# Editing a minibinder against a PadR-family protein

The target is a Transcription regulator PadR N-terminal domain-containing protein, and the sequence used here may be just one domain of it. The binding site is mostly helical, bringing together the N-terminal helix, a short segment further along the chain and the C-terminal helical region.

Target sequence: MDSQFKRGFLDACVLAILAAQDSYGYQIVRDAPPSLELSESTLYPVLRRLEKQGALTEYRSEHNGRLRKYYSITEQGRLQLREFVAERDAIDRLMDFIQKGAEQ

Starting minibinder, 86 residues: SLPGKAKRLLKIAKKLKKKYGDKEAKKLYKEVKKLYKQVKKVVKDNPDPSDEVVQIALIFILMQMMKLFIDFILMKRAKKAAKANQ

Computed backbone of the complex, before any changes:
Amino acid sequence: MDSQFKRGFLDACVLAILAAQDSYGYQIVRDAPPSLELSESTLYPVLRRLEKQGALTEYRSEHNGRLRKYYSITEQGRLQLREFVAERDAIDRLMDFIQKGAEQ
Amino acid sequence: SLPGKAKRLLKIAKKLKKKYGDKEAKKLYKEVKKLYKQVKKVVKDNPDPSDEVVQIALIFILMQMMKLFIDFILMKRAKKAAKANQ
Repeated sequence: MDSQFKRGFLDACVLAILAAQDSYGYQIVRDAPPSLELSESTLYPVLRRLEKQGALTEYRSEHNGRLRKYYSITEQGRLQLREFVAERDAIDRLMDFIQKGAEQ
Repeated sequence: SLPGKAKRLLKIAKKLKKKYGDKEAKKLYKEVKKLYKQVKKVVKDNPDPSDEVVQIALIFILMQMMKLFIDFILMKRAKKAAKANQ
């Protein structure tokens, strides 16, 4: 699997988690599907990239007396997520290529 | 549906295994079957199919399955072309 290809899925996954609720690093890792193999070491580059793109913002907040860095999805991030999930034409084209290739 | 597409890919891999019978076709079937089991687990563990995280997970697994097929088809075409040029 191309690392650039997986990057898009990691970005979308983080945005989907934040779309449901603001969250912090440890919780984001726990909420991610295991198949993507998201970890703290792979998460923070994703968060940095998404913040640079304007897809999320960060703020500090206390939770049970503990200061944590929270992340919040922006409207740009919600658009990015919707466009990712809505893409169906590439899947159908690939399925057709595979079906035809298998028949030859 | 995404799980339905994954099931179709498993069926195609089984047909390719039967058609070619070589190591590459057997390996393709084995790997596609392993990924299909992951699809079933995601569906079993996540009853709300509209959940965006679930959809992303399913699309990711499906794309991994499709890449295996694309690599297999391209490898078979390359072998055929190389043989024809000898």

The binder meets this site with its first and third helices. All structures and outcomes here are computed, so every binding effect is a prediction rather than a measurement. Each step edits the baseline, meaning the best design so far, and only edits that improve on it are kept.

## Step 1: F60Y + F69L

F60Y + F69L comes out about level in the prediction, so the starting design remains the baseline. The binder's Tyr60 touches target Lys6, Phe9, Ser35 and Leu36 just as phenylalanine does, and Leu69 still meets target Ile98. Both replacements appear to do the same job as the originals.

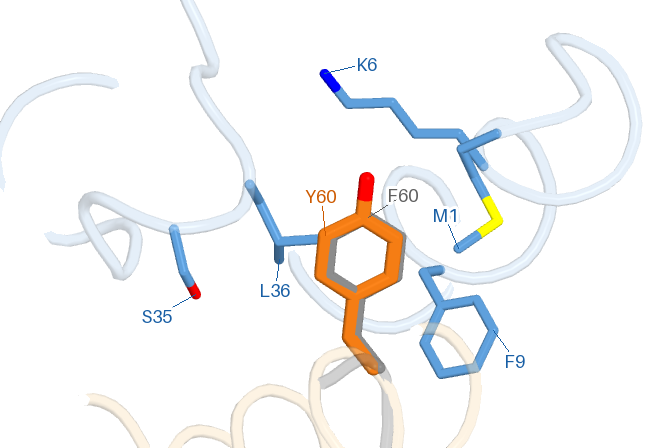
F60Y beside target Lys6, Phe9, Ser35 and Leu36, with the old side chain gray, the new one orange and target residues blue. Only one of the repeated predictions is pictured each time, with dashes for its possible hydrogen bonds; the description keeps to bonds found in a majority of the models.

## Step 2: I59K + F60Y

I59K + F60Y comes out ahead in the prediction and becomes the baseline. In the binder's third helix, Lys59 retains isoleucine's contacts with target Phe9 and Ile91 and adds hydrogen bonds to the backbone of Phe84, Val85 and Glu87. A target helix ends here, and its free carbonyl groups would suit lysine's positive tip. Tyr60 keeps the same partners and was part of a neutral pair in step 1, making Lys59 the likelier source of the gain.

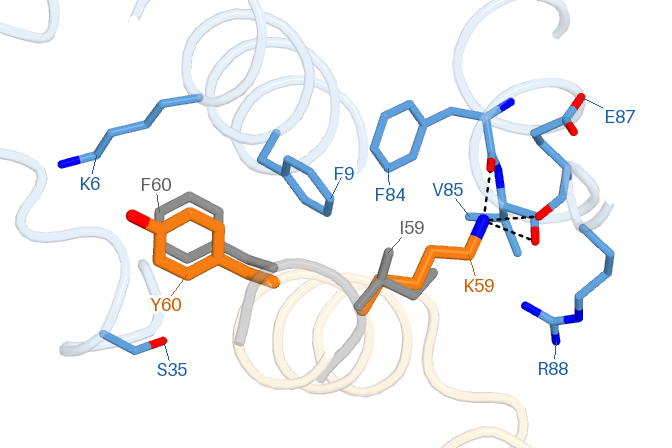
I59K and F60Y among target Lys6, Phe9, Ser35, Phe84, Val85 and Glu87.

## Step 3: I56F + L62H

I56F + L62H is inferior by the score and is dropped. The binder's Ile56 sits among target Ala12, Cys13, Phe84 and Val85. Phenylalanine leaves Val85 and reaches Phe9, Ala16 and Leu81, but more contact need not mean a better fit, and the ring may crowd this space. His62 could also contribute, as it replaces leucine with a polar ring against target Ile91.

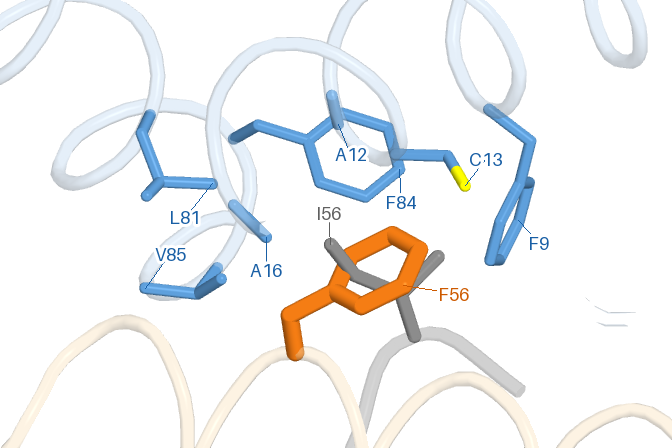
I56F surrounded by target Phe9, Ala12, Cys13, Ala16, Leu81 and Phe84.

## Step 4: A57G + I73T

With A57G + I73T, the design falls behind in the prediction, and the baseline stands. Gly57 only grazes target Pro33, where alanine rests its methyl group, and glycine tends to destabilize helices. Further along the binder's third helix, Thr73 keeps target Phe97 but loses Ile98 and Gly101. Either loss of nonpolar contact could explain the result.

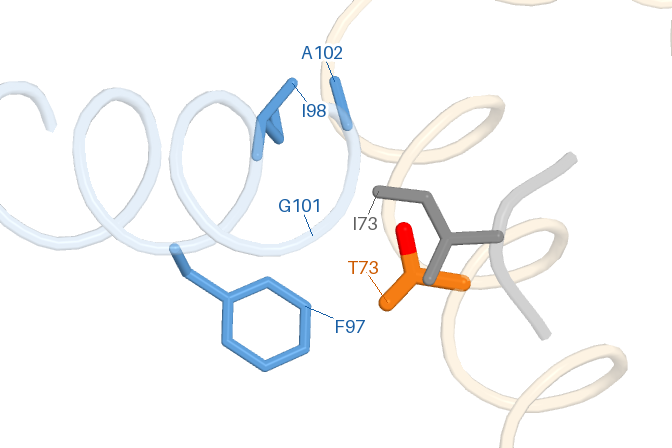
I73T opposite target Phe97, Ile98 and Gly101.

## Step 5: Y60R + K67R

Y60R + K67R comes out far behind in the prediction and is discarded. Arg60 gains a salt bridge to target Glu37 and a hydrogen bond to the Ser35 backbone, but brings positive charge close to Lys6 and against nonpolar Phe9 and Leu36. Repulsion and partial burial of that charge may outweigh the new bonds. Meanwhile, Arg67 largely loses lysine's contact with target Met1.

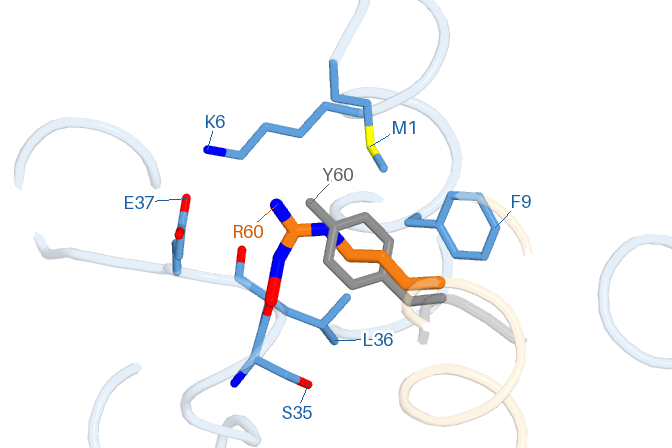
Y60R near target Lys6, Phe9, Ser35, Leu36 and Glu37.

## Step 6: K5V + L16Y

K5V + L16Y leaves the score essentially unchanged, so neither edit is kept. Both lie in the binder's first helix. Val5 gives up lysine's salt bridge with target Asp92 and most of its contact with Ile91 and Met95. Tyr16 stays against target Ala102 and adds hydrogen bonds to the backbone there and at Ile98. The loss and gain may cancel, or both may matter little.

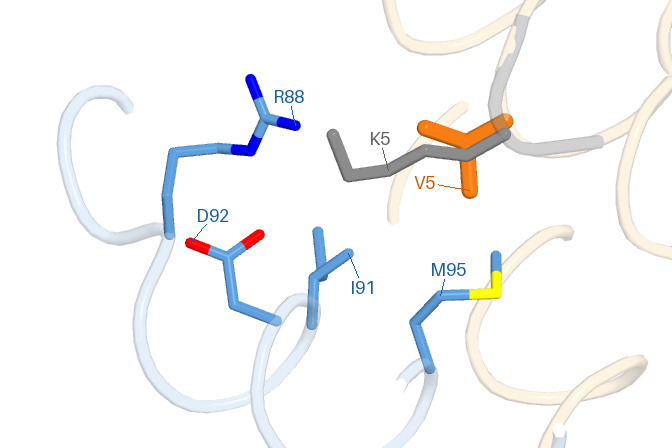
K5V facing target Arg88, Ile91, Asp92 and Met95.

## Step 7: I56V + A57D

I56V + A57D is superior by the score, and both edits join the baseline. The smaller Val56 still fits against target Ala12, Cys13 and Phe84, while target Val85 now meets the binder's Gln55 instead. Asp57 preserves alanine's contact with target Pro33 and adds a hydrogen bond to Ser35. An easier fit, the new bond or both could be responsible.

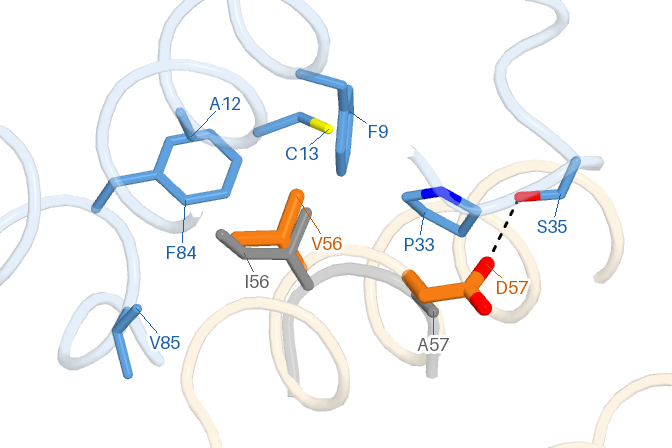
I56V and A57D with target Ala12, Cys13, Pro33, Ser35 and Phe84.

## Step 8: K59G + R77L

The prediction puts K59G + R77L behind the baseline, and the pair is set aside. With no side chain, Gly59 loses the hydrogen bonds to the target backbone and the contact with Ile91. Leu77 has no consistent partner, whereas arginine lies against target Phe97. Both edits remove interactions, so either could carry the cost.

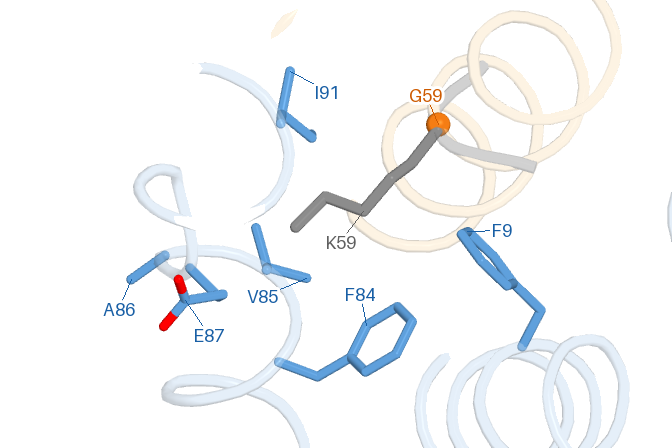
K59G beside target Phe9, Phe84, Val85, Glu87 and Ile91.

## Step 9: Y60E + R77K

Y60E + R77K is far inferior by the score and goes no further. The binder cannot be placed reliably on the target, so its new contacts are unknown. In the baseline, Tyr60 covers target Met1, Lys6, Phe9, Ser35 and Leu36. Putting a carboxylate on this largely nonpolar patch seems more disruptive than swapping arginine for lysine near target Phe97, although the edits are not tested separately.

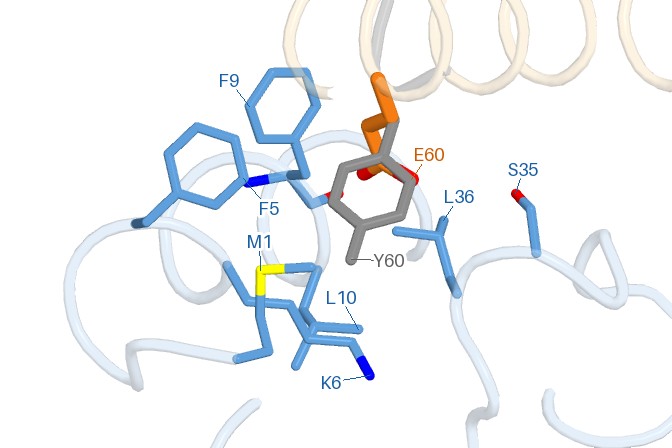
Y60E, with the variant laid onto the earlier design's pose, near target Phe5, Lys6, Phe9 and Leu36.

## Step 10: D57A + Y60F

D57A + Y60F roughly ties with the baseline in the prediction, so Asp57 and Tyr60 stay. Ala57 loses the hydrogen bond to target Ser35, while Phe60 keeps tyrosine's partners and adds target Phe5. Unless these effects offset each other, neither that bond nor the tyrosine hydroxyl matters much, which hints that Val56 contributed to the gain in step 7.

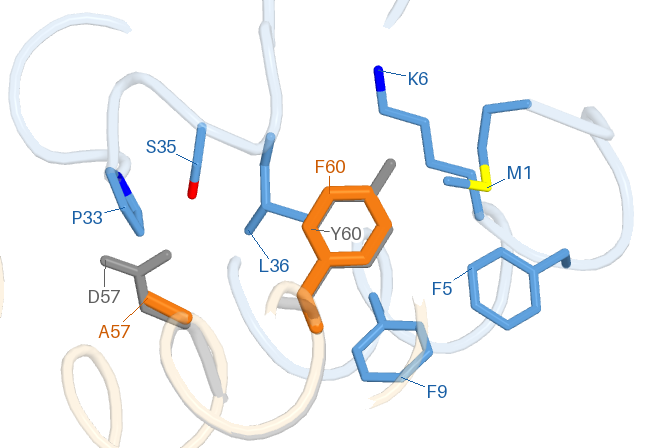
D57A and Y60F alongside target Phe5, Phe9, Pro33, Ser35 and Leu36.

## Step 11: K5L + V56Y

K5L + V56Y lands far behind in the prediction and is rejected. No dependable model of the complex emerges, leaving only the old contacts as a guide. Tyrosine may be too large for valine's place among target Ala12, Cys13 and Phe84, consistent with phenylalanine in step 3. The binder's Leu5 also cannot form lysine's salt bridge with target Asp92.

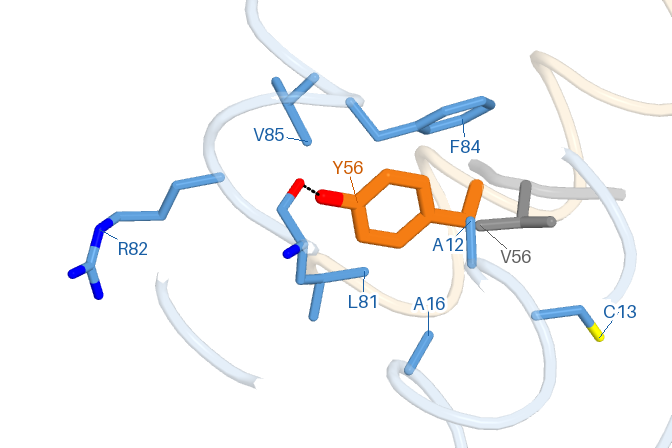
V56Y amid target Ala12, Cys13, Ala16, Leu81 and Phe84.

## Step 12: Y20R + D57E

The score hardly moves with Y20R + D57E, and the baseline is retained. Like aspartate, Glu57 touches target Pro33 and hydrogen-bonds to Ser35, so the extra length seems tolerated. In the binder's first helix, Tyr20 only brushes target Gln104 and Arg20 finds no lasting contact, suggesting there is little to lose there.

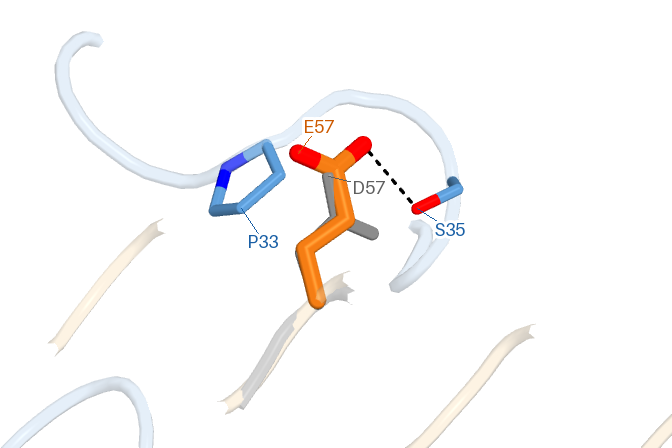
D57E next to target Pro33 and Ser35.

## Step 13: Y60M + M63Y

Y60M + M63Y finishes about even in the prediction and is not adopted. Met60 loses target Lys6 but still covers Met1, Phe9, Ser35 and Leu36, as a long nonpolar side chain can. Tyr63 keeps methionine's contacts with target Phe5, Phe9 and Leu94 and adds Ile91. A loss at one position could be masking a gain at the other.

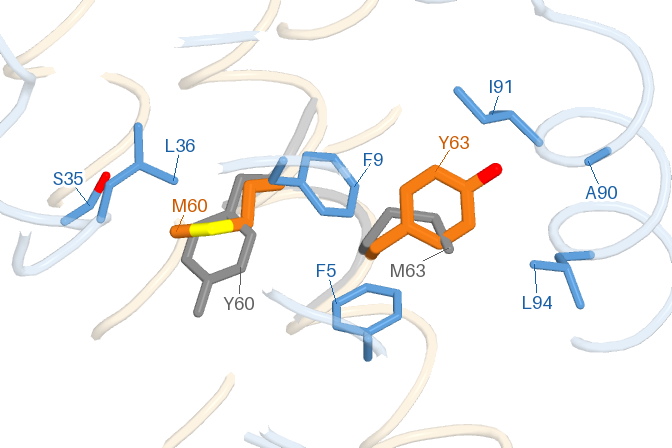
Y60M and M63Y against target Phe5, Phe9, Leu36, Ile91 and Leu94.

## Step 14: L9M + K59E

By the score, L9M + K59E is far inferior, and the baseline holds. The binder's Met9 touches target Met95 and Ile98 just as leucine does, so suspicion falls on Glu59. It gains a salt bridge with target Arg88 but loses the backbone hydrogen bonds at Phe84, Val85 and Glu87. A carboxylate cannot donate those bonds and is probably unfavorable near the carbonyl oxygens.

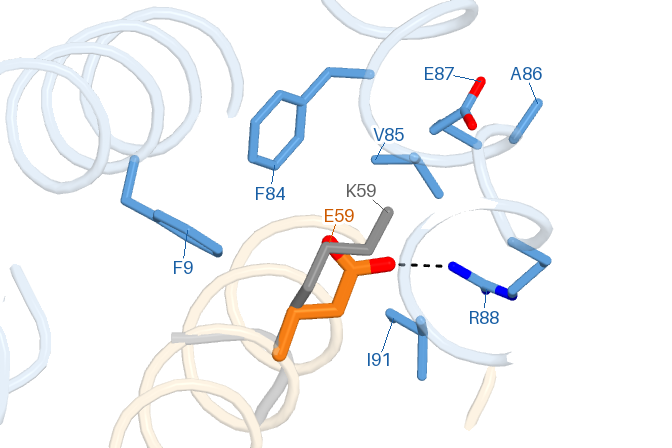
K59E near target Phe84, Val85, Glu87 and Arg88.

## Step 15: M63Y + F69L

M63Y + F69L moves ahead in the prediction and is carried forward. Tyr63 again adds target Ile91 to methionine's partners, Phe5, Phe9 and Leu94, and its ring may better fill the space between these target helices. Leu69 stays against target Ile98, which the binder's Ile70 now touches too. Each edit appeared earlier in a neutral pair, so neither can take sole credit, and the contacts do not fully explain why this combination helps.

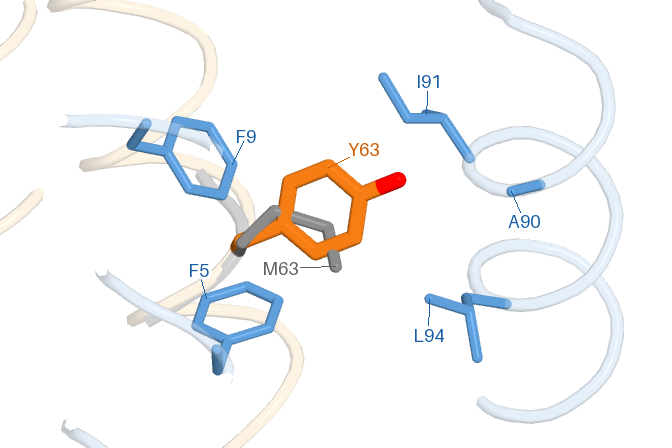
M63Y between target Phe5, Phe9, Ile91 and Leu94.

## Step 16: K59M + Y60A

K59M + Y60A drops far behind in the prediction and is not kept. Met59 lies against target Phe9, Phe84 and Val85 but cannot reproduce lysine's hydrogen bonds. Ala60 reaches only target Phe9, giving up Lys6, Ser35 and Leu36. The missing bonds and the smaller contact surface plausibly both contribute.

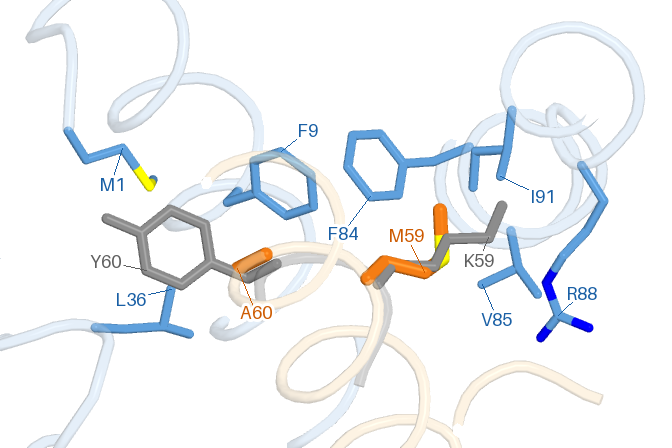
K59M and Y60A with target Phe9, Leu36, Phe84, Val85 and Ile91.

## Step 17: K19L + I70L

K19L + I70L proves inferior by the score, leaving the baseline in place. Leu19 loses lysine's hydrogen bond to the backbone of target Gln104. Leu70 keeps target Phe97 but loses Leu94 and Ile98, and the binder's Ile73 and Arg77 lose their contacts with Phe97. Leucine and isoleucine are the same size, so branching may matter here, though the lost bond could also be responsible.

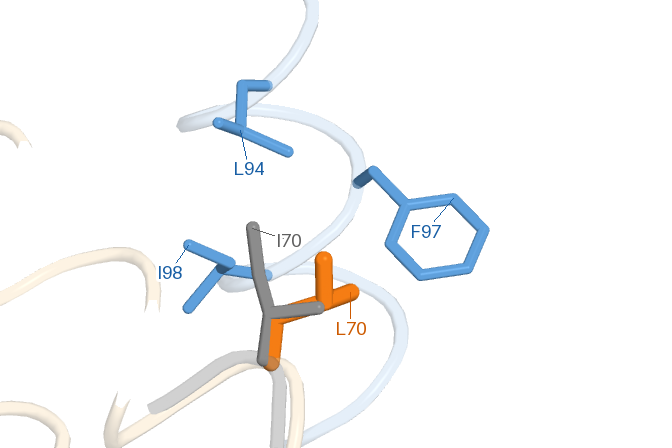
I70L facing target Leu94, Phe97 and Ile98.

## The resulting design

The best design is the baseline from step 15, carrying I56V + A57D + I59K + F60Y + M63Y + F69L, all in the third helix. It comes out far ahead of the start in the prediction, with a confidently modelled interface.

Final sequence: SLPGKAKRLLKIAKKLKKKYGDKEAKKLYKEVKKLYKQVKKVVKDNPDPSDEVVQVDLKYILYQMMKLLIDFILMKRAKKAAKANQ

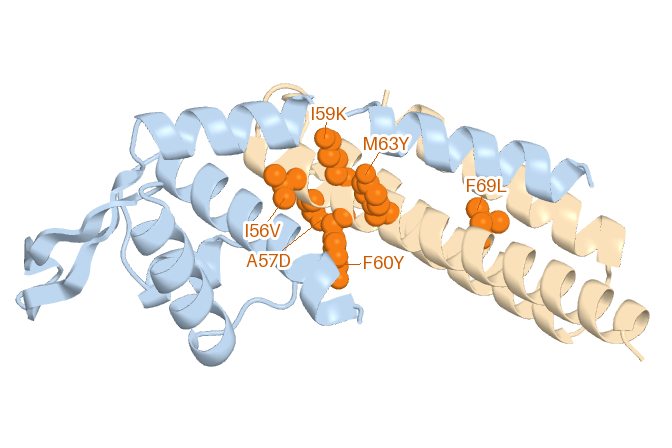
The final complex, with the target pale blue, the binder pale orange and side chains that differ from the start shown as orange spheres.

## What this target wants from a binder

The predictions favor a largely hydrophobic helix face with a precisely placed hydrogen-bond donor. Because the edits came in pairs, the preferences at individual positions are inferences.

Binder positions 59 and 60 appear central. At 59, lysine is favored, reaching the target backbone at Phe84, Val85 and Glu87. Position 60 suits a large, uncharged side chain over target Phe9 and Leu36: tyrosine, phenylalanine or possibly methionine. Nearby, compact valine is favored at 56, while 57 tolerates alanine, aspartate or glutamate.

Further along the binder, the predictions favor Tyr63 together with Leu69, and keeping Ile70 and Ile73 against target Phe97 and Ile98. The binder's first helix adds contacts along the target's C-terminal region, including polar links from its own Lys5 and Lys19.

The predictions argue against aromatic rings at 56, against glycine, methionine or glutamate at 59, and against a charged or very small residue at 60. A new salt bridge is no assurance of better predicted binding, especially when it costs backbone hydrogen bonds or puts charge on a nonpolar patch.